Binding the sheet face and Arg44 of the sulfur carrier ThiS

The target is the thiamine biosynthesis protein ThiS from Bacillaceae, a small sulfur carrier with a ubiquitin-like fold. The chosen site poses a mixed chemical problem. Its middle is greasy: Ile34, Val61 and Phe63 of the target offer a water-shy surface, with Ile41 in a loop nearby. Its rim is charged, with Arg44 on one side and Glu36 and Glu59 on another. The stretch from Leu60 to Val64 also presents backbone that another strand can pair with. A binder therefore has to cover oily side chains, answer charges of both signs and line up its own backbone, all within one small footprint.

The binder is a minibinder of 94 residues. It meets this site with two elements, helix 2 and strand 4, helped by neighboring loops. Both the structures and the binding effects described on this page come from computation; none has been measured in an experiment.

Target sequence: MNLTINGKVIPLPEDVTSVRDVMMHFNLNQQVVIVEHNGEILNREHHDHQGIKNGDKLELVQFVGGG

Starting design: GRVDYKKILKEDKSLSNNHRVKGILIGEYLEEEEGAIILEFKAEKINDKDEVEFRITARDKKGEIKKYIFIVDSKLVQKKFYAENGIKLERVNI

Computed backbone of the complex, before any changes:
Amino acid sequence: MNLTINGKVIPLPEDVTSVRDVMMHFNLNQQVVIVEHNGEILNREHHDHQGIKNGDKLELVQFVGGG
Amino acid sequence: GRVDYKKILKEDKSLSNNHRVKGILIGEYLEEEEGAIILEFKAEKINDKDEVEFRITARDKKGEIKKYIFIVDSKLVQKKFYAENGIKLERVNI
């Protein structure tokens, strides 16, 4: 499948089916990453069950502490 | 003590859903990554409809009281994220 992530089209394995799967694929820390899925900012509790489809758009940003 | 900031944010009808979620994510970041106990959490719309100020009082891991001010808009693509504490939002590199 293909997603647009931060403005780039990214191919992903077919077994990547949720927002959590995307984050695990890229080794991202869910505790500090904010996800927008198709224009909606997700609560972190939704990462596990928020499904993704071919052509979906994700915007990923992360908190960075003072330093 | 500890305030239920998630309930406060969910019940504030003056905020958009994206503002509420940003406030919740800020609170979770402070608790989980900074080790803070949140004692006060206030949200107020400022200047126009798209900017919200969060004023947060928290006790840090060392037991010190810290005050945080965050000003956020409703967009994830960074039009406005201001913090008086050195915390930033940065795009994730894929």

The starting design is the first current lead. Each round changes the current lead at one or two positions, and a variant replaces it only if it is predicted to bind better.

Round 1. The mutations are N18M and E33W, both in helix 2. In the starting design, the binder's Asn18 touches the target's Ile41, and Glu33 lies against Val32. The predicted grip of the N18M, E33W variant on the target loosens, by a large margin, so the starting design remains the current lead. The model gives no reliable placement for Met18 or Trp33, so there are no new contacts to compare. Both replacements are larger and less polar than the originals, which may suit these spots poorly, but the round cannot say which one matters more.

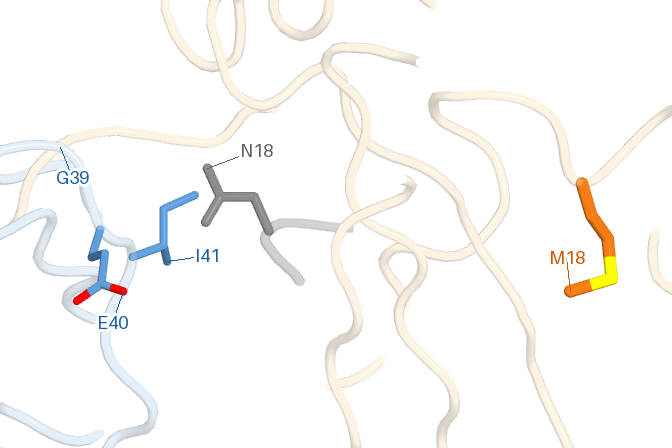
Close-up of N18M laid onto the earlier design's pose, with the old side chain in gray, the new one in orange and the target's Gly39, Glu40 and Ile41 in blue. Here and below, any dashes link polar atoms that lie close in one sampled model; a bond that most other predictions lack is treated as absent in the text.

Round 2. L25K in helix 2 is paired with R91E in strand 4. Leu25 touches the target's Ile34 and Arg44, while Arg91 reaches Asn6 and forms a salt bridge with Glu59. So, the L25K, R91E variant versus the current lead: the variant is predicted to bind much weaker, and the lead stays unchanged. No trustworthy pose comes out for either new side chain. Charge offers a likely reason, since the lysine would sit near the positive Arg44 and the glutamate near the negative Glu59. The two effects cannot be separated here.

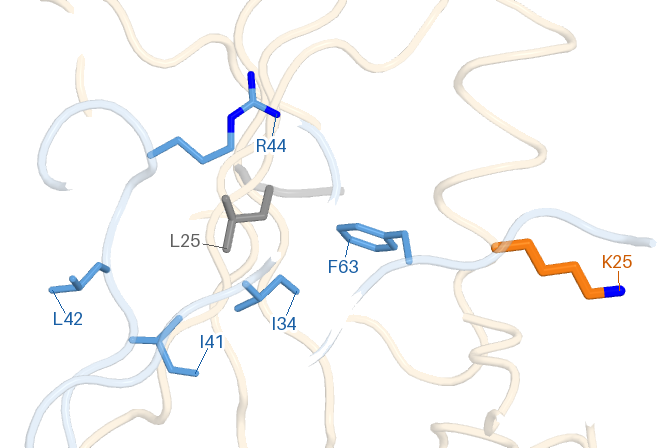
Close-up of L25K laid onto the earlier design's pose, with the target's Ile34, Ile41, Leu42, Arg44 and Phe63.

Round 3. K88S shortens a side chain in strand 4. Lys88 is listed only for a hydrogen bond between its backbone and that of the target's Val64. Probably, K88S leaves the binder holding the target about as tightly as before, and the current lead is kept. Ser88 makes the same backbone bond to Val64. That fits the result: if the backbone does the work here, losing the long charged side chain should cost little.

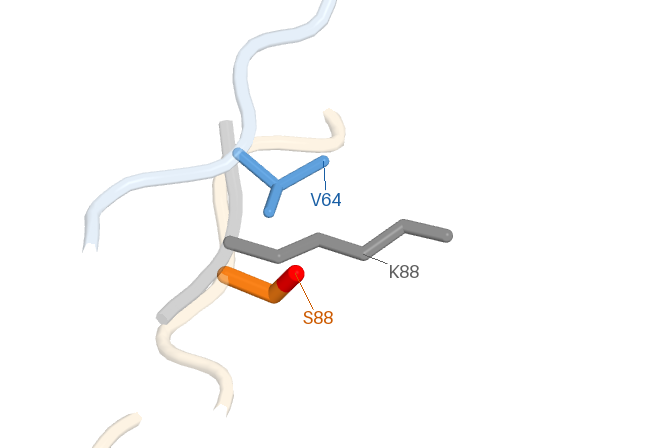
Close-up of K88S beside the target's Val64.

Round 4. I94L falls at the very end of the binder, in a loop. Ile94 touches the target's Ile5 and Phe26. With I94L introduced, the predicted affinity of the binder for the target holds steady, and the starting design is still the current lead. Leu94 keeps both neighbors and also reaches Ile10 and Leu28. The extra contacts bring no visible gain; the two residues are alike in size and oiliness, which probably explains the near tie.

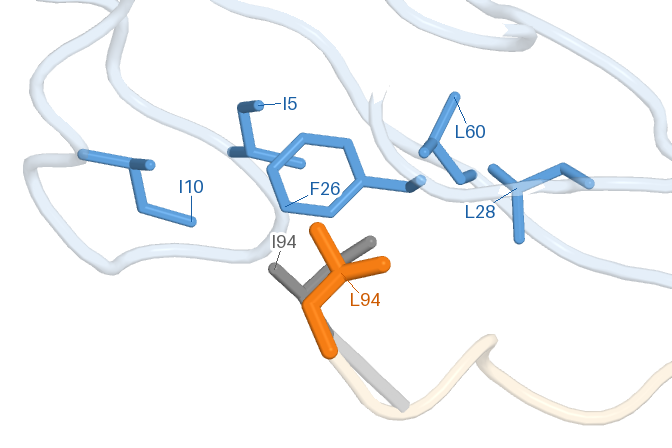
Close-up of I94L with the target's Ile5, Ile10, Phe26, Leu28 and Leu60.

Round 5. R91Y returns to strand 4, this time as a single mutation. Arg91 rests against the target's Asn6 and pairs its charge with Glu59. The predicted grip of the R91Y variant on the target neither tightens nor loosens noticeably, so the lead does not change. Tyr91 gives up the salt bridge but stays on Asn6 and adds Val61, while Ile94 loses its touch on Ile5. A plausible reading is that an aromatic ring with a polar hydroxyl makes up for the missing charge.

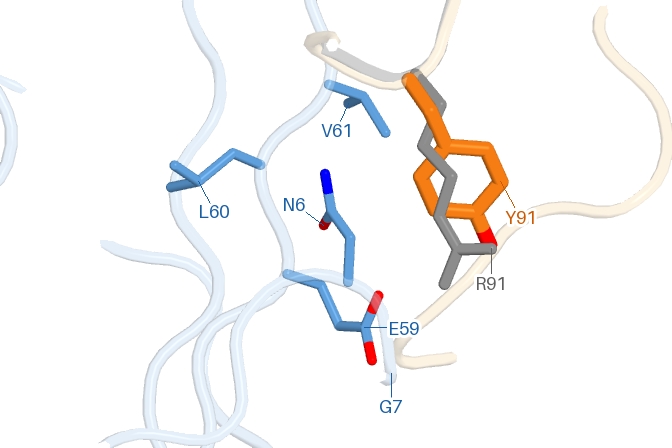
Close-up of R91Y with the target's Asn6, Gly7, Glu59, Leu60 and Val61.

Round 6. E33L replaces an acid near the end of helix 2. Glu33 lies against the target's Val32 and has no salt bridge listed. So, the E33L variant versus the current lead: the variant is predicted to bind far weaker, and the lead stands. The model offers no dependable position for Leu33. An oily leucine might be expected to like Val32, so the listed contact does not explain the size of this drop.

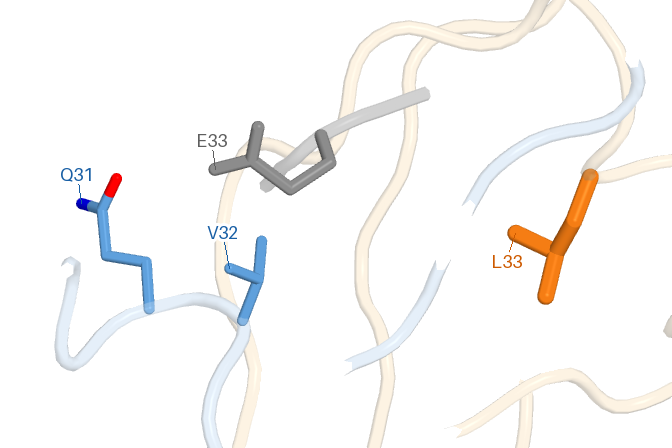
Close-up of E33L laid onto the earlier design's pose, with the target's Gln31 and Val32.

Round 7. E90Y puts a large aromatic residue in strand 4. Glu90 pairs backbone to backbone with the target's Gln62, and it also touches Val64. Probably, E90Y leaves the binder holding the target less tightly, a plain loss in the prediction, and the current lead is retained. The contacts of Tyr90 cannot be read with confidence. The bulk of the ring is one possible cause, as it is much larger than the side chain it replaces.

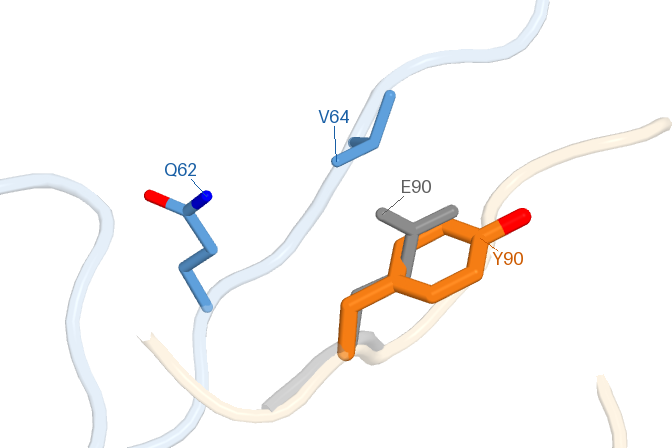
Close-up of E90Y with the target's Gln62 and Val64.

Round 8. Y29F in helix 2 is combined with L89F in strand 4. Tyr29 touches the target's Val32 and Phe63; Leu89 covers Ile34, Val61 and Phe63. With Y29F and L89F introduced, the predicted affinity of the binder for the target falls steeply, and neither mutation is carried forward. The modelled pose is too uncertain to show what either phenylalanine does. One mutation removes a hydroxyl and the other adds bulk over the greasy center; either could hurt, and the pair does not tell them apart.

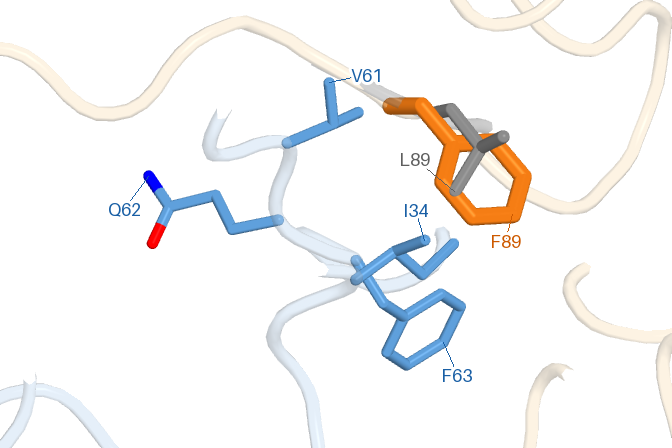
Close-up of L89F with the target's Ile34, Val61, Gln62 and Phe63.

Round 9. E28L swaps an acid for an oily residue in helix 2. Glu28 sits against the target's Arg44 and forms a salt bridge with it. The predicted grip of the E28L variant on the target loosens sharply, and the starting design remains the current lead. Leu28 has no pose worth interpreting. The likely reason is simple: leucine has no charge with which to answer Arg44.

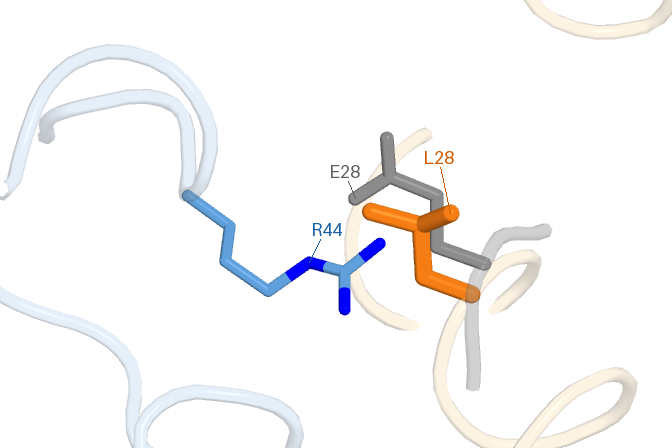
Close-up of E28L beside the target's Arg44.

Round 10. K88P revisits the strand 4 position that pairs with the target's Val64 through its backbone. Lys88 has no other contact listed. So, the K88P variant versus the current lead: the variant is predicted to bind weaker, by a clear but not extreme margin, and the lead is unchanged. Pro88 is still modelled with the backbone bond and now touches Val64 as well, while the binder's Ile87 gains Phe63. The contacts therefore do not account for the loss. Proline's rigid ring, which strands generally tolerate poorly, may be the cause.

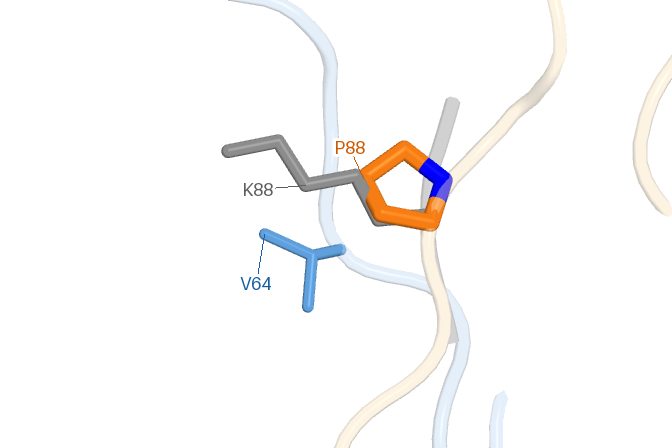
Close-up of K88P beside the target's Val64.

Round 11. Y29K puts a flexible, positive side chain in helix 2. Tyr29 lies against the target's Val32 and Phe63. Probably, Y29K leaves the binder holding the target less tightly, again a plain loss, and the current lead stays. Lys29 keeps Phe63 but not Val32. Around it, Ile87 gains Phe63 and Lys88 gains Val64, while Val21 loses Asn43 and both Leu25 and Glu28 lose packing on Arg44. Replacing an aromatic ring with a charged chain beside Phe63 is the likely weakness.

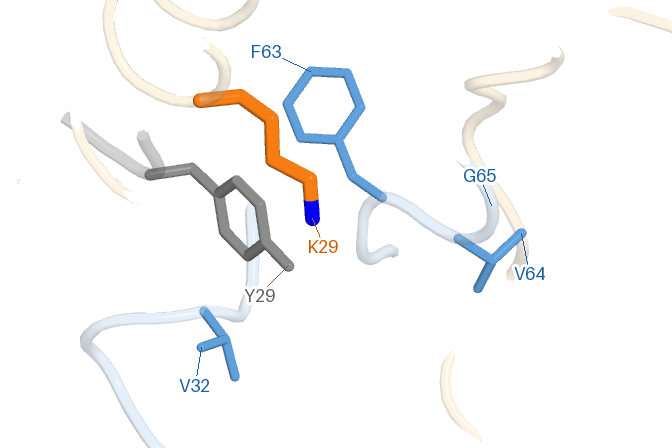
Close-up of Y29K with the target's Val32, Phe63, Val64 and Gly65.

Round 12. E32M in helix 2 comes together with L76R in a loop. Glu32 forms a salt bridge with the target's Arg44. Leu76 touches Ile34, Glu36, Ile41, Glu59 and Val61. With E32M and L76R introduced, the predicted affinity of the binder for the target drops by a large amount, so the lead is kept as it is. Neither new residue has a reliable pose. The pair removes a negative partner from Arg44 and places a charge among oily side chains; both changes look unfavorable, but their shares are unknown.

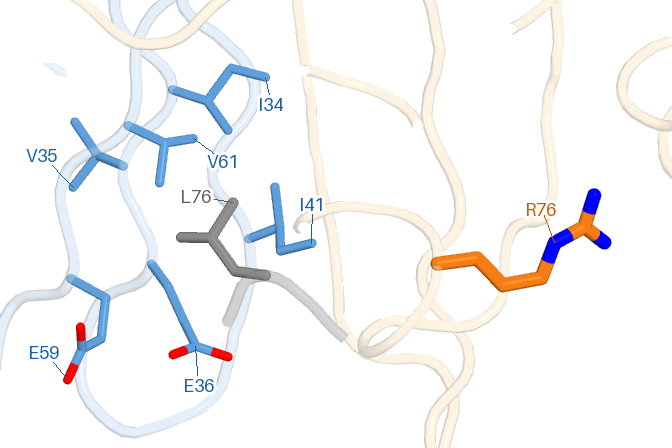
Close-up of L76R laid onto the earlier design's pose, with the target's Ile34, Val35, Glu36, Ile41, Glu59 and Val61.

Round 13. R91L tries an oily side chain at the strand 4 position already changed in rounds 2 and 5. Arg91 touches the target's Asn6 and makes a salt bridge with Glu59. The predicted grip of the R91L variant on the target loosens greatly, and the current lead still has Arg91. Leu91 cannot be placed with confidence. Unlike arginine or the tyrosine of round 5, leucine has no polar group to offer Asn6 or Glu59, which probably explains the contrast.

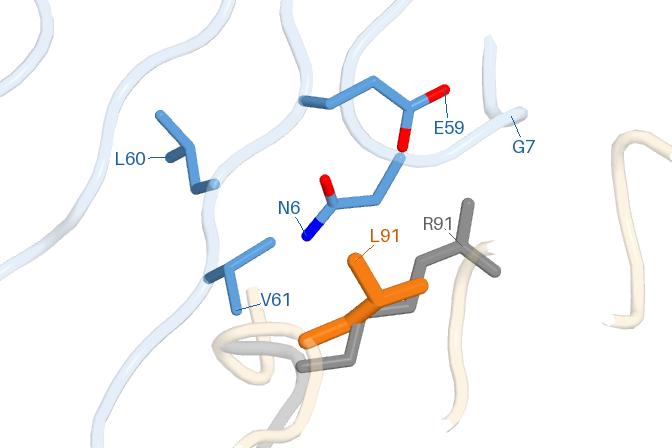
Close-up of R91L with the target's Asn6, Gly7, Glu59, Leu60 and Val61.

Round 14. Y29W exchanges one aromatic residue for a larger one in helix 2. Tyr29 touches the target's Val32 and Phe63. So, the Y29W variant versus the current lead: the two are predicted to bind about equally, and the lead is not replaced. Trp29 keeps Phe63 but loses Val32, and Leu89 no longer touches Ile34 or Val61. That the result holds despite these losses suggests that an aromatic ring near Phe63 is what counts most here, in line with the weaker lysine of round 11.

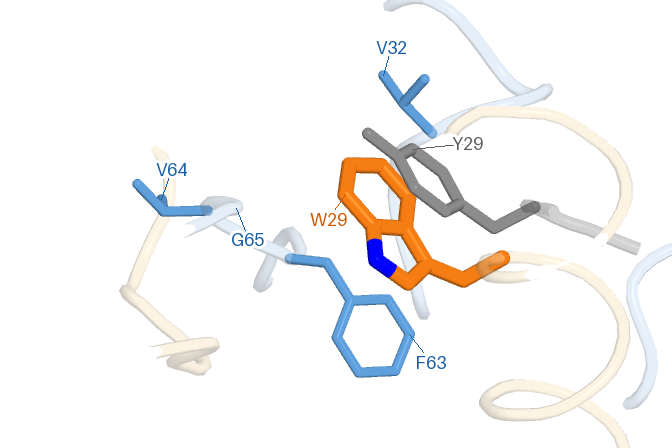
Close-up of Y29W with the target's Val32, Phe63, Val64 and Gly65.

Round 15. E32G strips the side chain from a helix 2 position. Glu32 contributes a salt bridge to the target's Arg44. Probably, E32G leaves the binder holding the target far less tightly, and the starting design stays in place as the current lead. No dependable pose exists for the variant. Glycine cannot pair with Arg44, and it also tends to loosen helices, so either effect may contribute.

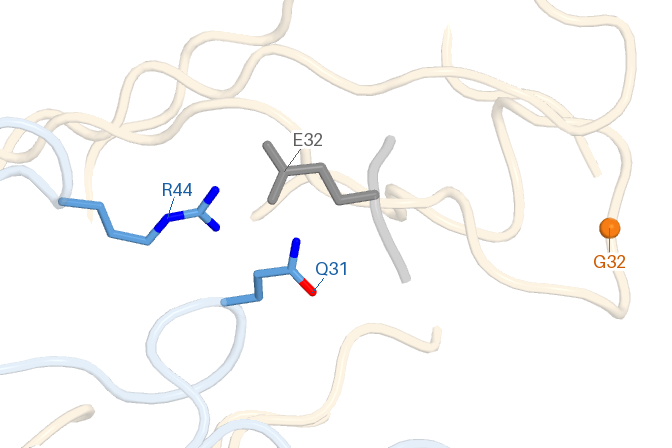
Close-up of E32G laid onto the earlier design's pose, with the target's Gln31 and Arg44.

Round 16. N85Y in a loop is joined by E90T in strand 4. Asn85 makes only marginal contact with the target's Gly66. Glu90 pairs with the backbone of Gln62 and touches Val64. With N85Y and E90T introduced, the predicted affinity of the binder for the target falls heavily, and both mutations are dropped. The new residues have no clear pose. Tyrosine is much bulkier than asparagine, and threonine is shorter than glutamate, but the round does not show which change does the damage.

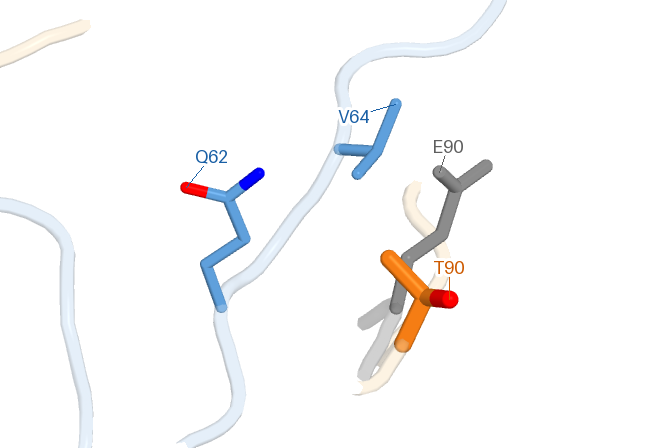
Close-up of E90T with the target's Gln62 and Val64.

Round 17. K88S, seen alone in round 3, is now combined with E90Q, also in strand 4. Lys88 bonds to the backbone of the target's Val64; Glu90 does the same with Gln62 and touches Val64. The predicted grip of the K88S, E90Q variant on the target tightens, a plain gain, and this variant becomes the current lead. Every listed contact at both positions is retained. Since K88S alone makes little difference, E90Q, or its combination with K88S, is the likelier source. Glutamine sheds a charge that has no listed partner while keeping nearly the same size.

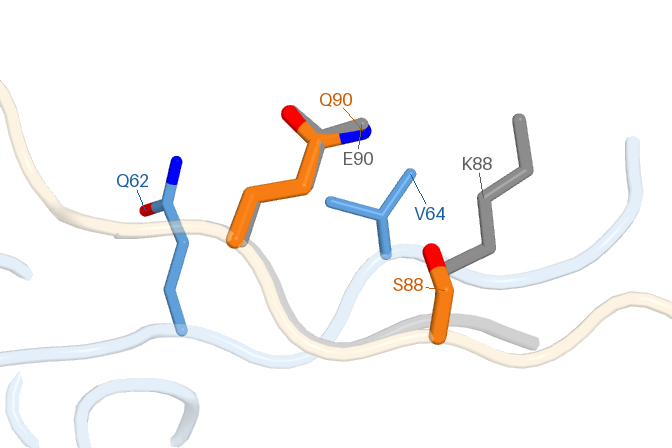
Close-up of E90Q and K88S with the target's Gln62 and Val64.

Round 18. V77S is added to the lead that carries Ser88 and Gln90. Val77 sits in a loop and touches the target's Glu59. So, the V77S variant versus the current lead: the variant is predicted to bind tighter, by a plain margin, and it takes over as the lead. Ser77 stays against Glu59, and Leu25 gains contact with Phe63. A small polar residue probably sits more comfortably beside a charged glutamate than an oily valine does.

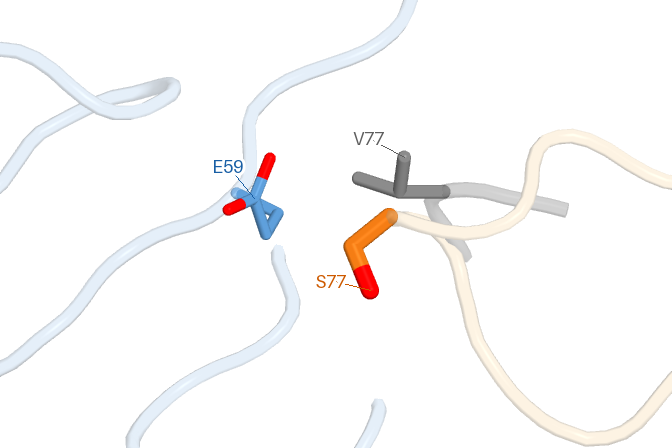
Close-up of V77S beside the target's Glu59.

Round 19. K22I goes into helix 2 of the lead with Ser77, Ser88 and Gln90. Lys22 rests against the target's Ile41. Probably, K22I leaves the binder holding the target much more tightly, a large predicted gain, and the variant becomes the current lead. Ile22 still touches Ile41. Elsewhere, Phe70 gains Phe63, while Leu25 loses Phe63, Leu76 loses Val35 and Leu89 loses Ile34. The count of neighbors does not explain the gain; the better match of one oily side chain with another is the likely reason.

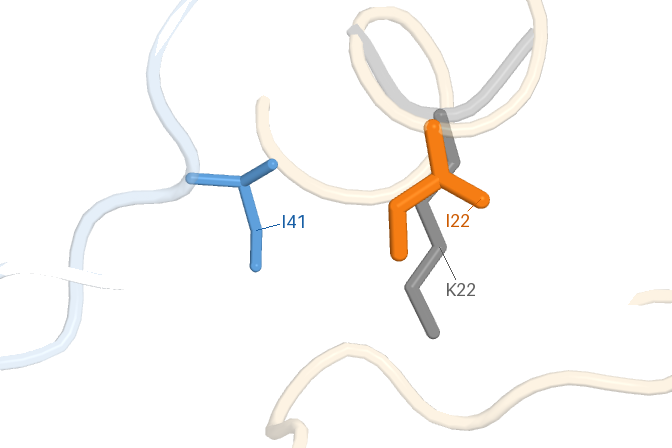
Close-up of K22I beside the target's Ile41.

The best design overall is the one from round 19. It carries K22I, V77S, K88S and E90Q, and it is predicted to bind far more tightly than the starting design. Whether it binds in reality is unknown.

Final design: GRVDYKKILKEDKSLSNNHRVIGILIGEYLEEEEGAIILEFKAEKINDKDEVEFRITARDKKGEIKKYIFIVDSKLSQKKFYAENGISLQRVNI

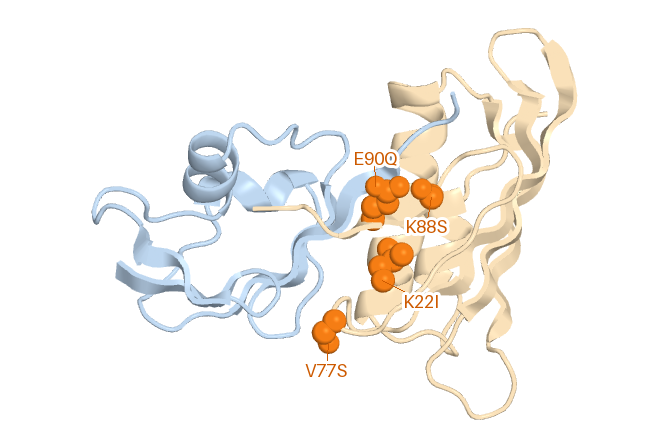
The whole final complex, with the target in pale blue, the binder in pale orange and the side chains that differ from the starting design as orange spheres.

What this target wants from a binder

The predictions favor a helix that meets Arg44 with acids. Glu28 and Glu32 both form salt bridges with it in the final model, and losing either one alone, as in E28L or E32G, is costly. Glu33 also seems worth keeping, though its contact with Val32 does not show why.

Over the greasy center, the predictions favor oily residues of moderate size. Leu76 and Leu89 cover much of it, with Leu25 and Ile26 alongside. The evidence against a charge at 25 or 76, or a phenylalanine at 89, comes only from paired mutations, so it remains tentative. Position 29 favors an aromatic residue: tyrosine and tryptophan come out level, lysine is worse, and phenylalanine is tested only beside L89F. At the chain's end, position 94 accepts isoleucine or leucine.

Near Ile41, isoleucine at position 22 is strongly favored over lysine. That is not a license to make everything there oily: Asn18 is modelled with side-chain hydrogen bonds to the backbone of Gly39 and Ile41, and the only variant that replaces it, alongside E33W, does badly.

Along strand 4, the backbone pairing with Gln62 and Val64 calls for side chains that do not get in the way. Serine suits position 88, and proline is best avoided. Glutamine looks good at 90, with the caution that it is tried only together with Ser88; tyrosine is worse there. Next to Glu59, serine is favored at 77, while position 91 does well with arginine or tyrosine and poorly with leucine. Glutamate at 91 also looks unwise, although it is tested only together with L25K.

In short, the predictions favor matching each patch in kind: acids for Arg44, oily side chains for the center and Ile41, and polar or positive ones beside Glu59.